# Substitutions in a minibinder against an ArsR family regulator

The target is an ArsR family transcriptional regulator from Burkholderiaceae.

Target sequence: MKRTTYHGLAAAVPANLPDPLPEPAVSDLRLDAIFSALADPLRLTIVRRLLLESEAYDHPCSWFGFNRAKSSLTHHFKALREAGVIRQRQYGLERRSRVRTEDLDSRFPGLLQLVTAWDPPGNEQG

Starting minibinder: SDEELAEQYRQLAREKARFERRMRRRERRSGGPSPKDEIVLRLFNRWMALIAREMLRRLRARMAAA

In silico complex, binder last:
């Protein structure tokens, strides 16, 4: 059996990677805070899209194509970052997001599989 | 291991119980259940169900080997 690790997951890391915006340390991650952040249909969709559809290291808000006000979307990304689900970096005028996959797999094995298997309620008749 | 899986289940049950206490407090203040809290409970319950299913699968495998 040869499909054992993260080897096949990599998008290339950007050469000039900015420092992450403020986020919880791995040891400070709390499951109840993570679930509370994921308890919104849009936030659950954001995370599922990053896990299932990502073809780059991280993604700007525009990659998602949401039909929502920018200030509303900023709030949702901030909630995910503050819970420790995503990591964000500021690239000049553009903010990009990535799931903290290794950290979440280390602290909460099985959590990301749960998220990818979950049908969000806000994904109505879609 | 089986012991690690069982401990994971118990830890999840403890986290769910803590959340439920906070949820009941919020429900008293707001006069009813919150849709957000219901989603969180479903996440806890689904994850616990997946662990229970795996524990049952391992038990069945041991019984078949005996």
């Amino acid at each position: 059996m040869k499909r054992t690790t993260y080897h096949g997951l990599a998008a290339a890391v950007p050469a000039n990677l900015p420092d992450p915006l403020p986020e919880p340390a791995v040891s400070d991650l709390r499951l109840d805070a993570i679930f509370s952040a994921l308890a919104d249909p849009l936030r659950l969709t954001i995370v599922r899209r990053l896990l299932l559809e990502s073809e780059a290291y991280d993604h700007p808000c525009s990659w998602f194509g949401f039909n929502r006000a920018k200030s509303s979307l900023t709030h949702h990304f901030k909630a995910l970052r503050e819970a420790g689900v995503i990591r964000q970096r500021q690239y000049g005028l553009e903010r990009r997001s990535r799931v903290r996959t290794e950290d979440l797999d280390s602290r909460f094995p099985g959590l990301l599989q749960l998220v990818t298997a979950w049908d969000p309620p806000g994904n109505e008749q879609g | 291991s089986d012991e690690e899986l069982a401990e994971q289940y118990r830890q999840l049950a403890r986290e769910k119980a803590r959340f439920e206490r906070r949820m009941r407090r919020r429900e008293r203040r707001s006069g009813g259940p919150s849709p957000k809290d219901e989603i969180v409970l479903r996440l806890f319950n689904r994850w616990m169900a997946l662990i229970a299913r795996e524990m049952l699968r391992r038990l069945r495998a041991r019984m078949a080997a005996a």

Every structure and binding outcome here is a computed prediction, not a measurement.

## Variant 1: R42K and F44Q

When R42K and F44Q are modeled together, the complex with the target is destabilized. Both lie in the binder's second helix: one keeps a positive charge, while the other trades an aromatic ring for a polar amide. Neither the starting design nor this variant can be placed reliably on the target, so contacts cannot explain the loss. The starting sequence remains the working design, on which the next variant is built.

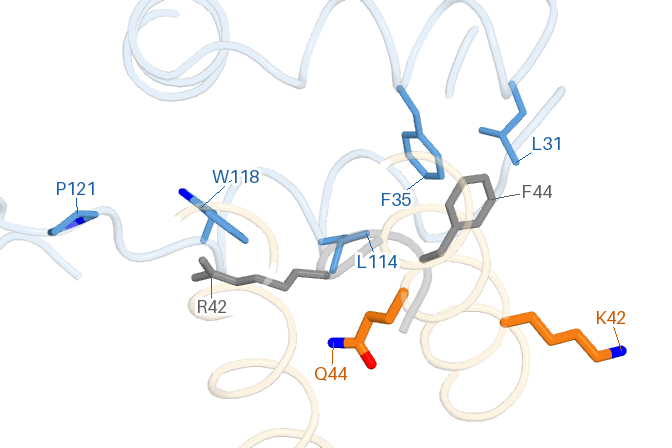
Binder substitutions R42K and F44Q, with old side chains in gray, new ones in orange, and target residues including L31, F35 and W118 in blue. The close-ups each come from a single predicted structure, whose polar contacts are dashed; the discussion ignores those that don't recur across predictions.

## Variant 2: L43E

Incorporating L43E is predicted to reduce affinity. A hydrophobic leucine in helix 2 becomes a charged glutamate, which is generally costly to bury. With the binding arrangement uncertain before and after, that cost is only a possible explanation. The working design keeps L43.

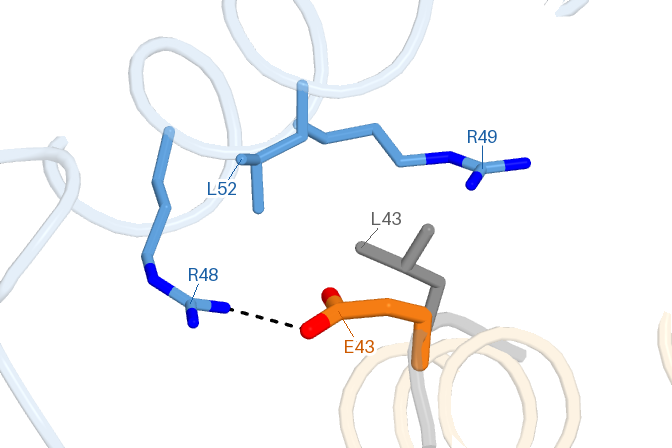
Binder substitution L43E with target R48, R49 and L52, the old binder superimposed on the new pose.

## Variant 3: W47P

Variant W47P, assessed against the target, shows a predicted loss in affinity. Again there is no dependable pose from which to read contacts. Proline lacks the backbone amide hydrogen that a helix uses for hydrogen bonding, so it may distort helix 2. The substitution is dropped.

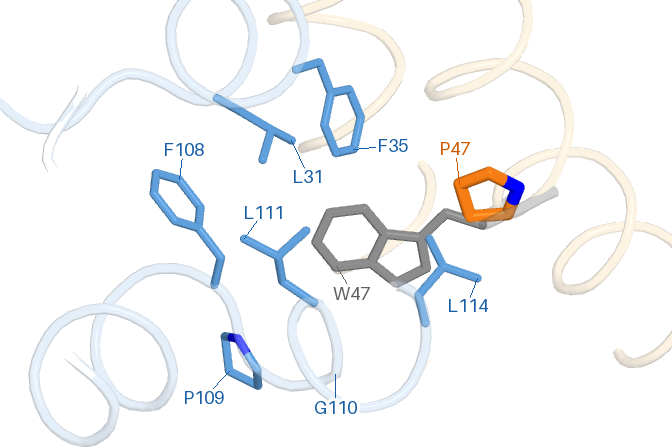
Binder substitution W47P with target residues including L31, F35, F108 and P109.

## Variant 4: I39G and F44N

Modeling I39G together with F44N yields a less stable complex. The pair removes hydrophobic side chains from helix 2 and introduces residues that are poor helix formers. Either effect could matter, but the placement on the target is still unresolved, and the substitutions are not tested separately. Neither is kept.

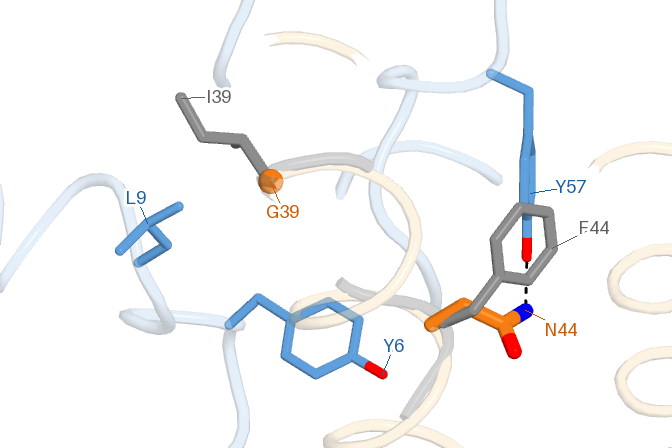
Binder substitutions I39G and F44N with target Y6, L9 and Y57, the old binder overlaid on the new pose.

## Variant 5: W47Y

Incorporating W47Y is predicted to boost affinity greatly. Where the tryptophan design has no well-defined position on the target, the tyrosine design adopts one. From helix 2, Y47 nestles against target L31, F35, F108, P109 and L111, and it hydrogen bonds to the backbone of target F108 and P109.

Tyrosine appears to suit both features of this site: its ring covers hydrophobic side chains, while its hydroxyl can pair with polar backbone groups in the target's loop. Tryptophan is also aromatic, but it is bulkier and carries its hydrogen bond donor in a different place. W47Y enters the working design.

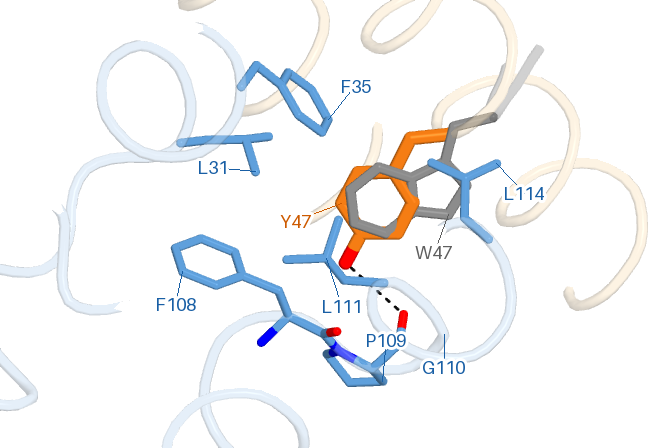
Binder substitution W47Y with target L31, F35, F108, P109 and L111.

## Variant 6: R18Q and Y47M

The variant carrying R18Q and Y47M shows a large loss in computed affinity. Binder position 18, in helix 1, makes no lasting contact with the target as either arginine or glutamine. M47 still touches target L31, F35, F108 and L111, but the contact with target P109 and the backbone hydrogen bonds are gone. This makes the loss of tyrosine the likelier cause, although a contribution from R18Q cannot be excluded. The working design is unchanged.

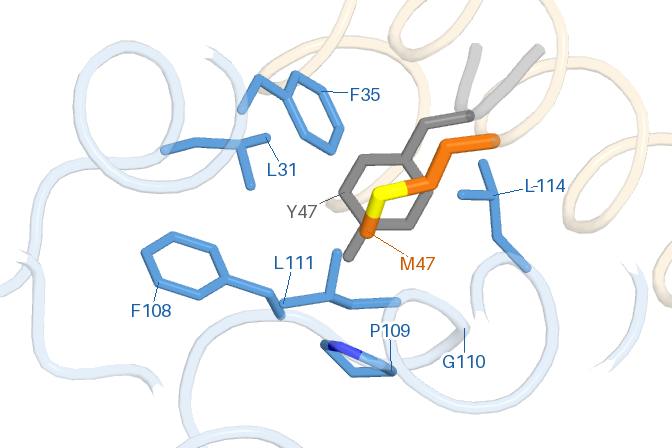
Binder substitution Y47M with target L31, F35, F108, P109 and L111.

## Variant 7: K36H

When K36H is modeled, the complex is stabilized. The original lysine, in helix 2, rests against target S36 and holds its positive charge close to target R43. Histidine contacts target P41 instead. Because it is shorter and mostly uncharged at neutral pH, it plausibly relieves the repulsion while offering a flat ring to the proline. K36H is carried forward alongside W47Y.

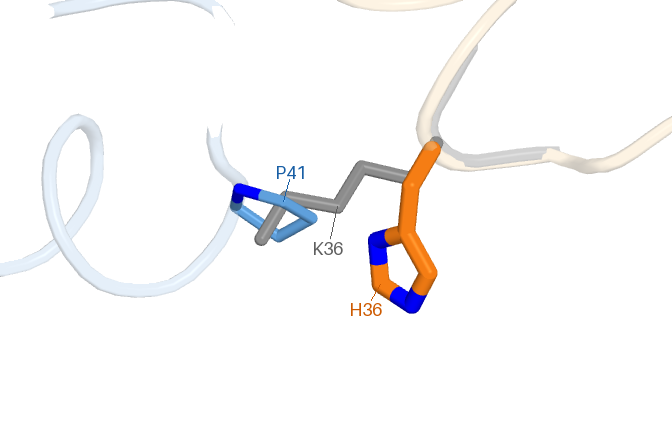
Binder substitution K36H with target P41, the old binder superimposed on the new pose.

## Variant 8: E15R

Introducing E15R is expected to reduce affinity. In helix 1, the binder's glutamate lies against target D32, whereas the arginine touches target S36 and forms a hydrogen bond with it. Removing a negative charge beside an aspartate and adding a hydrogen bond both look favorable, so these contacts do not account for the result. The working design retains E15.

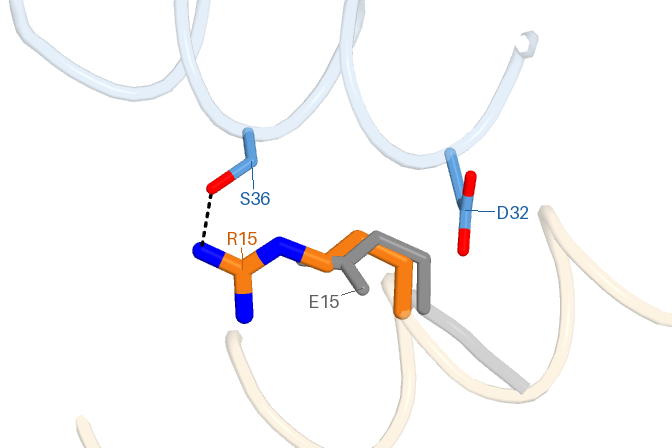
Binder substitution E15R with target D32 and S36.

## Variant 9: Y47L

Evaluated against the target, variant Y47L gives a predicted loss in affinity. In the working design, Y47 contacts target L31, F35, F108, G110, L111 and L114 and hydrogen bonds to the loop backbone. Leucine reaches only target F35 and G110, and its side chain cannot form hydrogen bonds.

Elsewhere, binder Q8 gains contact with target P109 and binder V40 with target S36, while binder L50 parts from target G110. These adjustments apparently do not make up for the tyrosine's reach and polar tip, and Y47 stays.

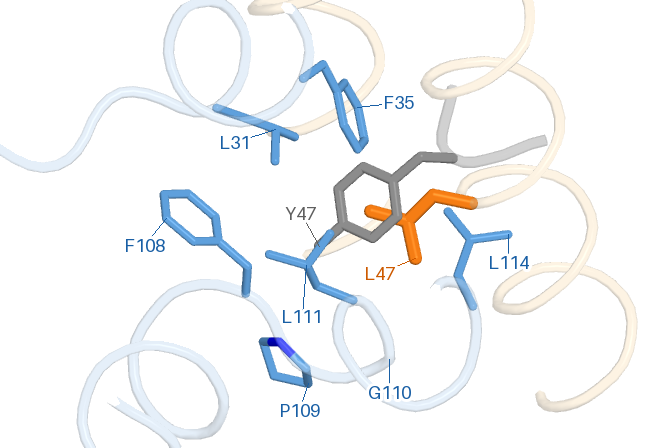
Binder substitution Y47L with target residues including L31, F35, F108 and G110.

## Variant 10: Y47E

With Y47E, the modeled complex is severely destabilized. The tyrosine's hydrophobic contacts and backbone hydrogen bonds give way to an arrangement too uncertain to interpret. Glutamate can accept hydrogen bonds, but placing its charge among target L31, F35 and L111 would probably mean shedding water with little compensation. The substitution is discarded.

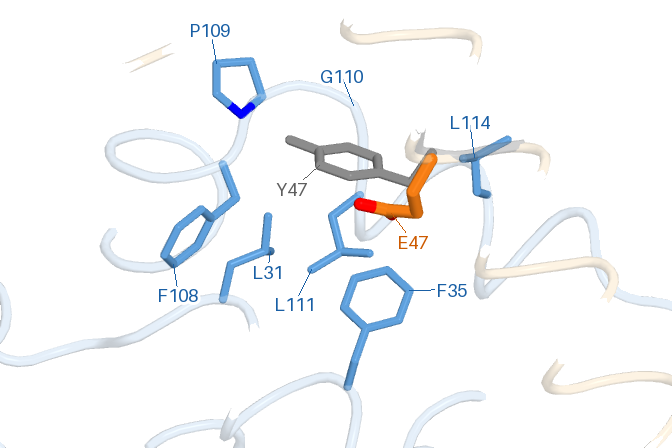
Binder substitution Y47E with target L31, F35, F108 and L111, the variant overlaid on the earlier design's pose.

## Variant 11: L43K

Incorporating L43K is predicted to reduce affinity sharply. Binder L43 sits against target F35, L114 and W118, all hydrophobic, and with lysine there the binder no longer has a reliable placement. The likely difficulty is a charged group on a nonpolar surface. Glutamate is also unfavorable here in the starting design, suggesting that charge of either sign is poorly tolerated. L43 is retained.

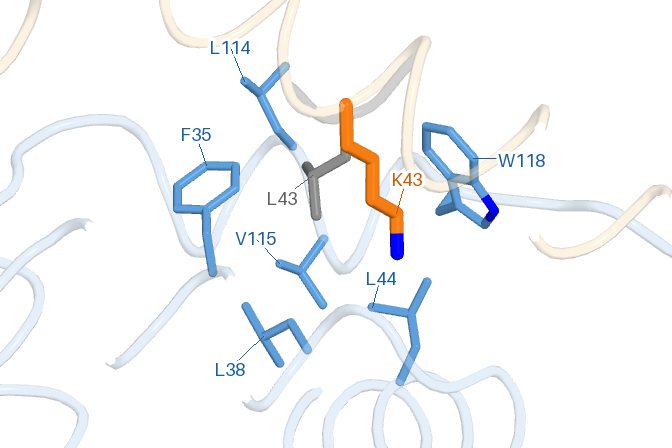
Binder substitution L43K with target F35, L38, L114 and W118, the variant superimposed on the earlier design's pose.

## Variant 12: L12A and I39R

The variant combining L12A and I39R shows a gain in predicted affinity. In helix 1, L12 contacts target L31 and F35, whereas the smaller alanine only grazes that L31. In helix 2, I39 contacts target W118, whereas arginine lies against target A39 and hydrogen bonds to its backbone. Binder E15 also gains a hydrogen bond to the backbone of target L31, and binder L43 gains contact with target A39.

The binder may be settling into a slightly different fit, in which the new interactions outweigh the lost hydrophobic contacts. Neither substitution can be credited alone, and both join the working design.

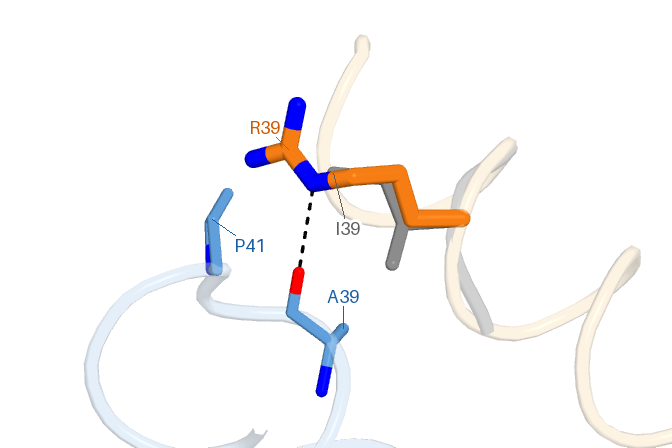
Binder substitution I39R with target A39 and P41, the old binder overlaid on the new pose.

## Variant 13: R58E

When R58E is modeled, the stability of the complex is essentially unaffected. This helix 2 arginine only brushes target M1, and the glutamate has no persistent partner. The charge reversal is probably tolerated because the position lies at the margin of the interface. The working design keeps R58.

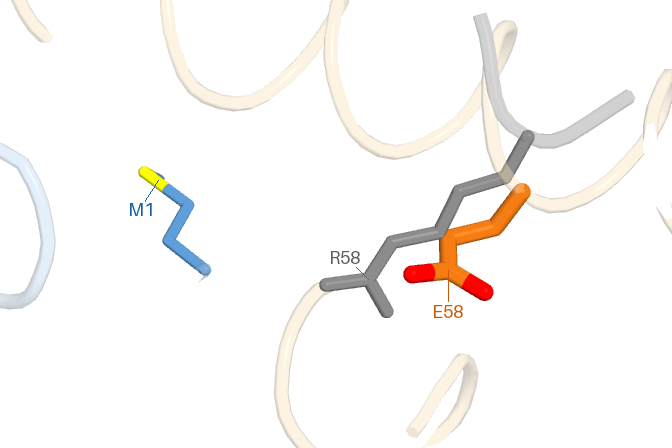
Binder substitution R58E with target M1.

## Variant 14: V40I and Y47L

Incorporating V40I and Y47L is expected to lower affinity greatly. At position 40 in helix 2, isoleucine touches target F35 and S36 just as valine does. L47 keeps contact with target L31, F35 and G110 but loses target F108, P109 and L111, along with the hydrogen bond to the P109 backbone. Binder H36 gains a hydrogen bond to target S36, evidently too little to compensate.

The direction agrees with Y47L alone. The larger loss cannot be assigned to V40I, however, because the working design has changed since that comparison. Neither substitution is adopted.

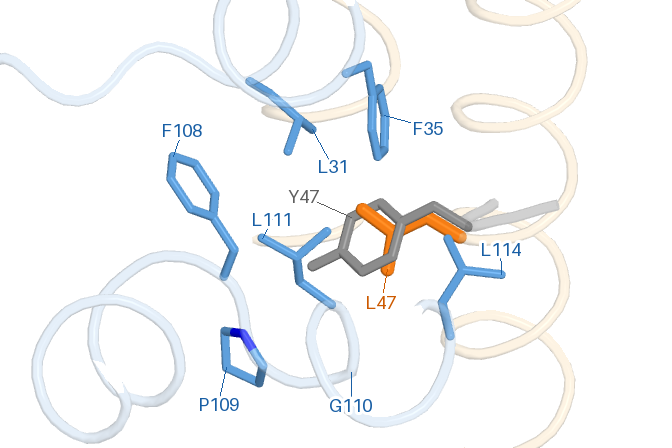
Binder substitution Y47L with target L31, F35, F108, P109, G110 and L111.

## Variant 15: L43E and R46M

Set against the target, the variant with L43E and R46M shows a large predicted loss in affinity. Beforehand, binder L43 contacts target F35, L38, A39 and W118, and binder R46, one helical turn away, leans on target L114. Afterward, no trustworthy pose emerges. A charge at position 43 is the natural suspect given the earlier single substitutions there, though R46M may contribute. Both are set aside.

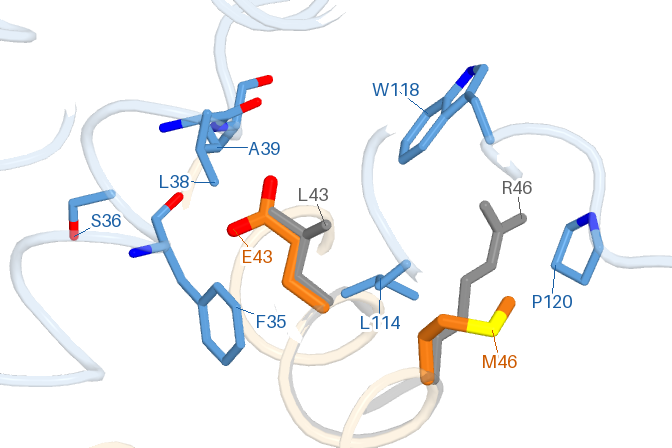
Binder substitutions L43E and R46M with target F35, L38, A39, L114 and W118, the variant overlaid on the earlier design's pose.

## Variant 16: Q11E

Modeling Q11E leaves the complex about as stable as before. The glutamine in helix 1 makes only glancing contact with target R107, while the glutamate forms a salt bridge with it. Such a pair can bring little net benefit, perhaps because both charges already interact well with water. Q11E is not carried forward.

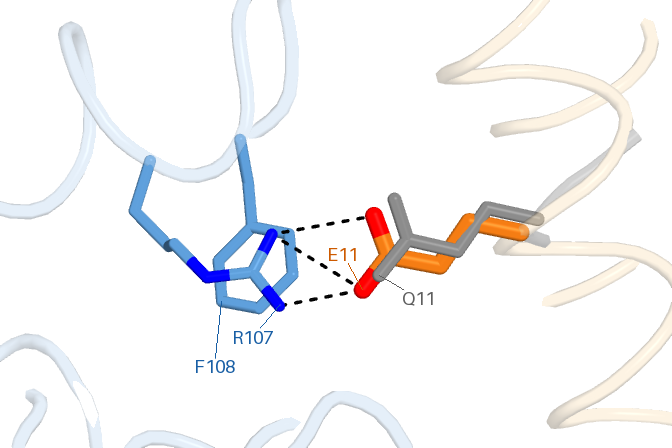
Binder substitution Q11E with target R107 and F108.

## The design with L12A, K36H, I39R and W47Y

The best design overall is variant 12. It is predicted to bind far better than the starting design, and its interface is modeled with confidence.

Final sequence: SDEELAEQYRQAAREKARFERRMRRRERRSGGPSPHDERVLRLFNRYMALIAREMLRRLRARMAAA

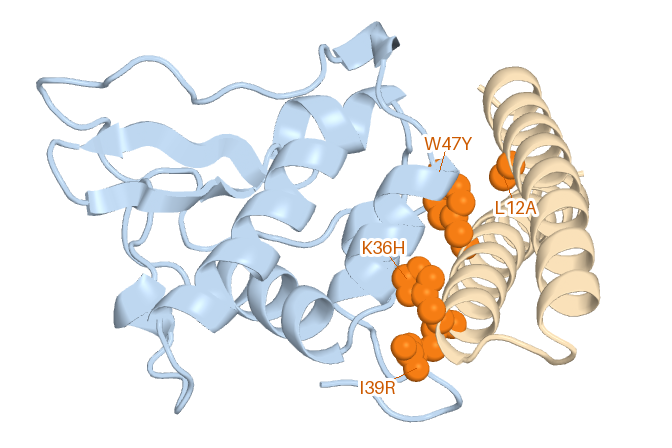
The whole final complex, with the target in pale blue, the binder in pale orange, and the side chains that differ from the start as orange spheres.

## What this target wants from a binder

The predictions favor a helix that presents a hydrophobic face to target L31, F35, L38, L111, L114 and W118. At binder position 47 they favor tyrosine, which combines aromatic packing with a hydrogen bond to the target backbone at P109. At position 43 they favor leucine over either charged replacement. Binder V40, F44 and L50 extend this face, although no variant isolates their contributions.

Around this core, the predictions favor histidine over lysine at binder position 36, and arginine at 39 when paired with alanine at 12. Helix 1 adds a hydrogen bond from E15 to the target backbone and a salt bridge from R22 to target D32, the latter untested by substitution. Binder positions 11 and 58 accept glutamate with little predicted effect.

The modeled results argue against charge at binder positions 43 and 47, arginine at 15, and replacing Y47 with a residue that offers hydrophobic bulk alone. They favor preserving the nonpolar core and its backbone hydrogen bonding over simply adding polar contacts at the edge.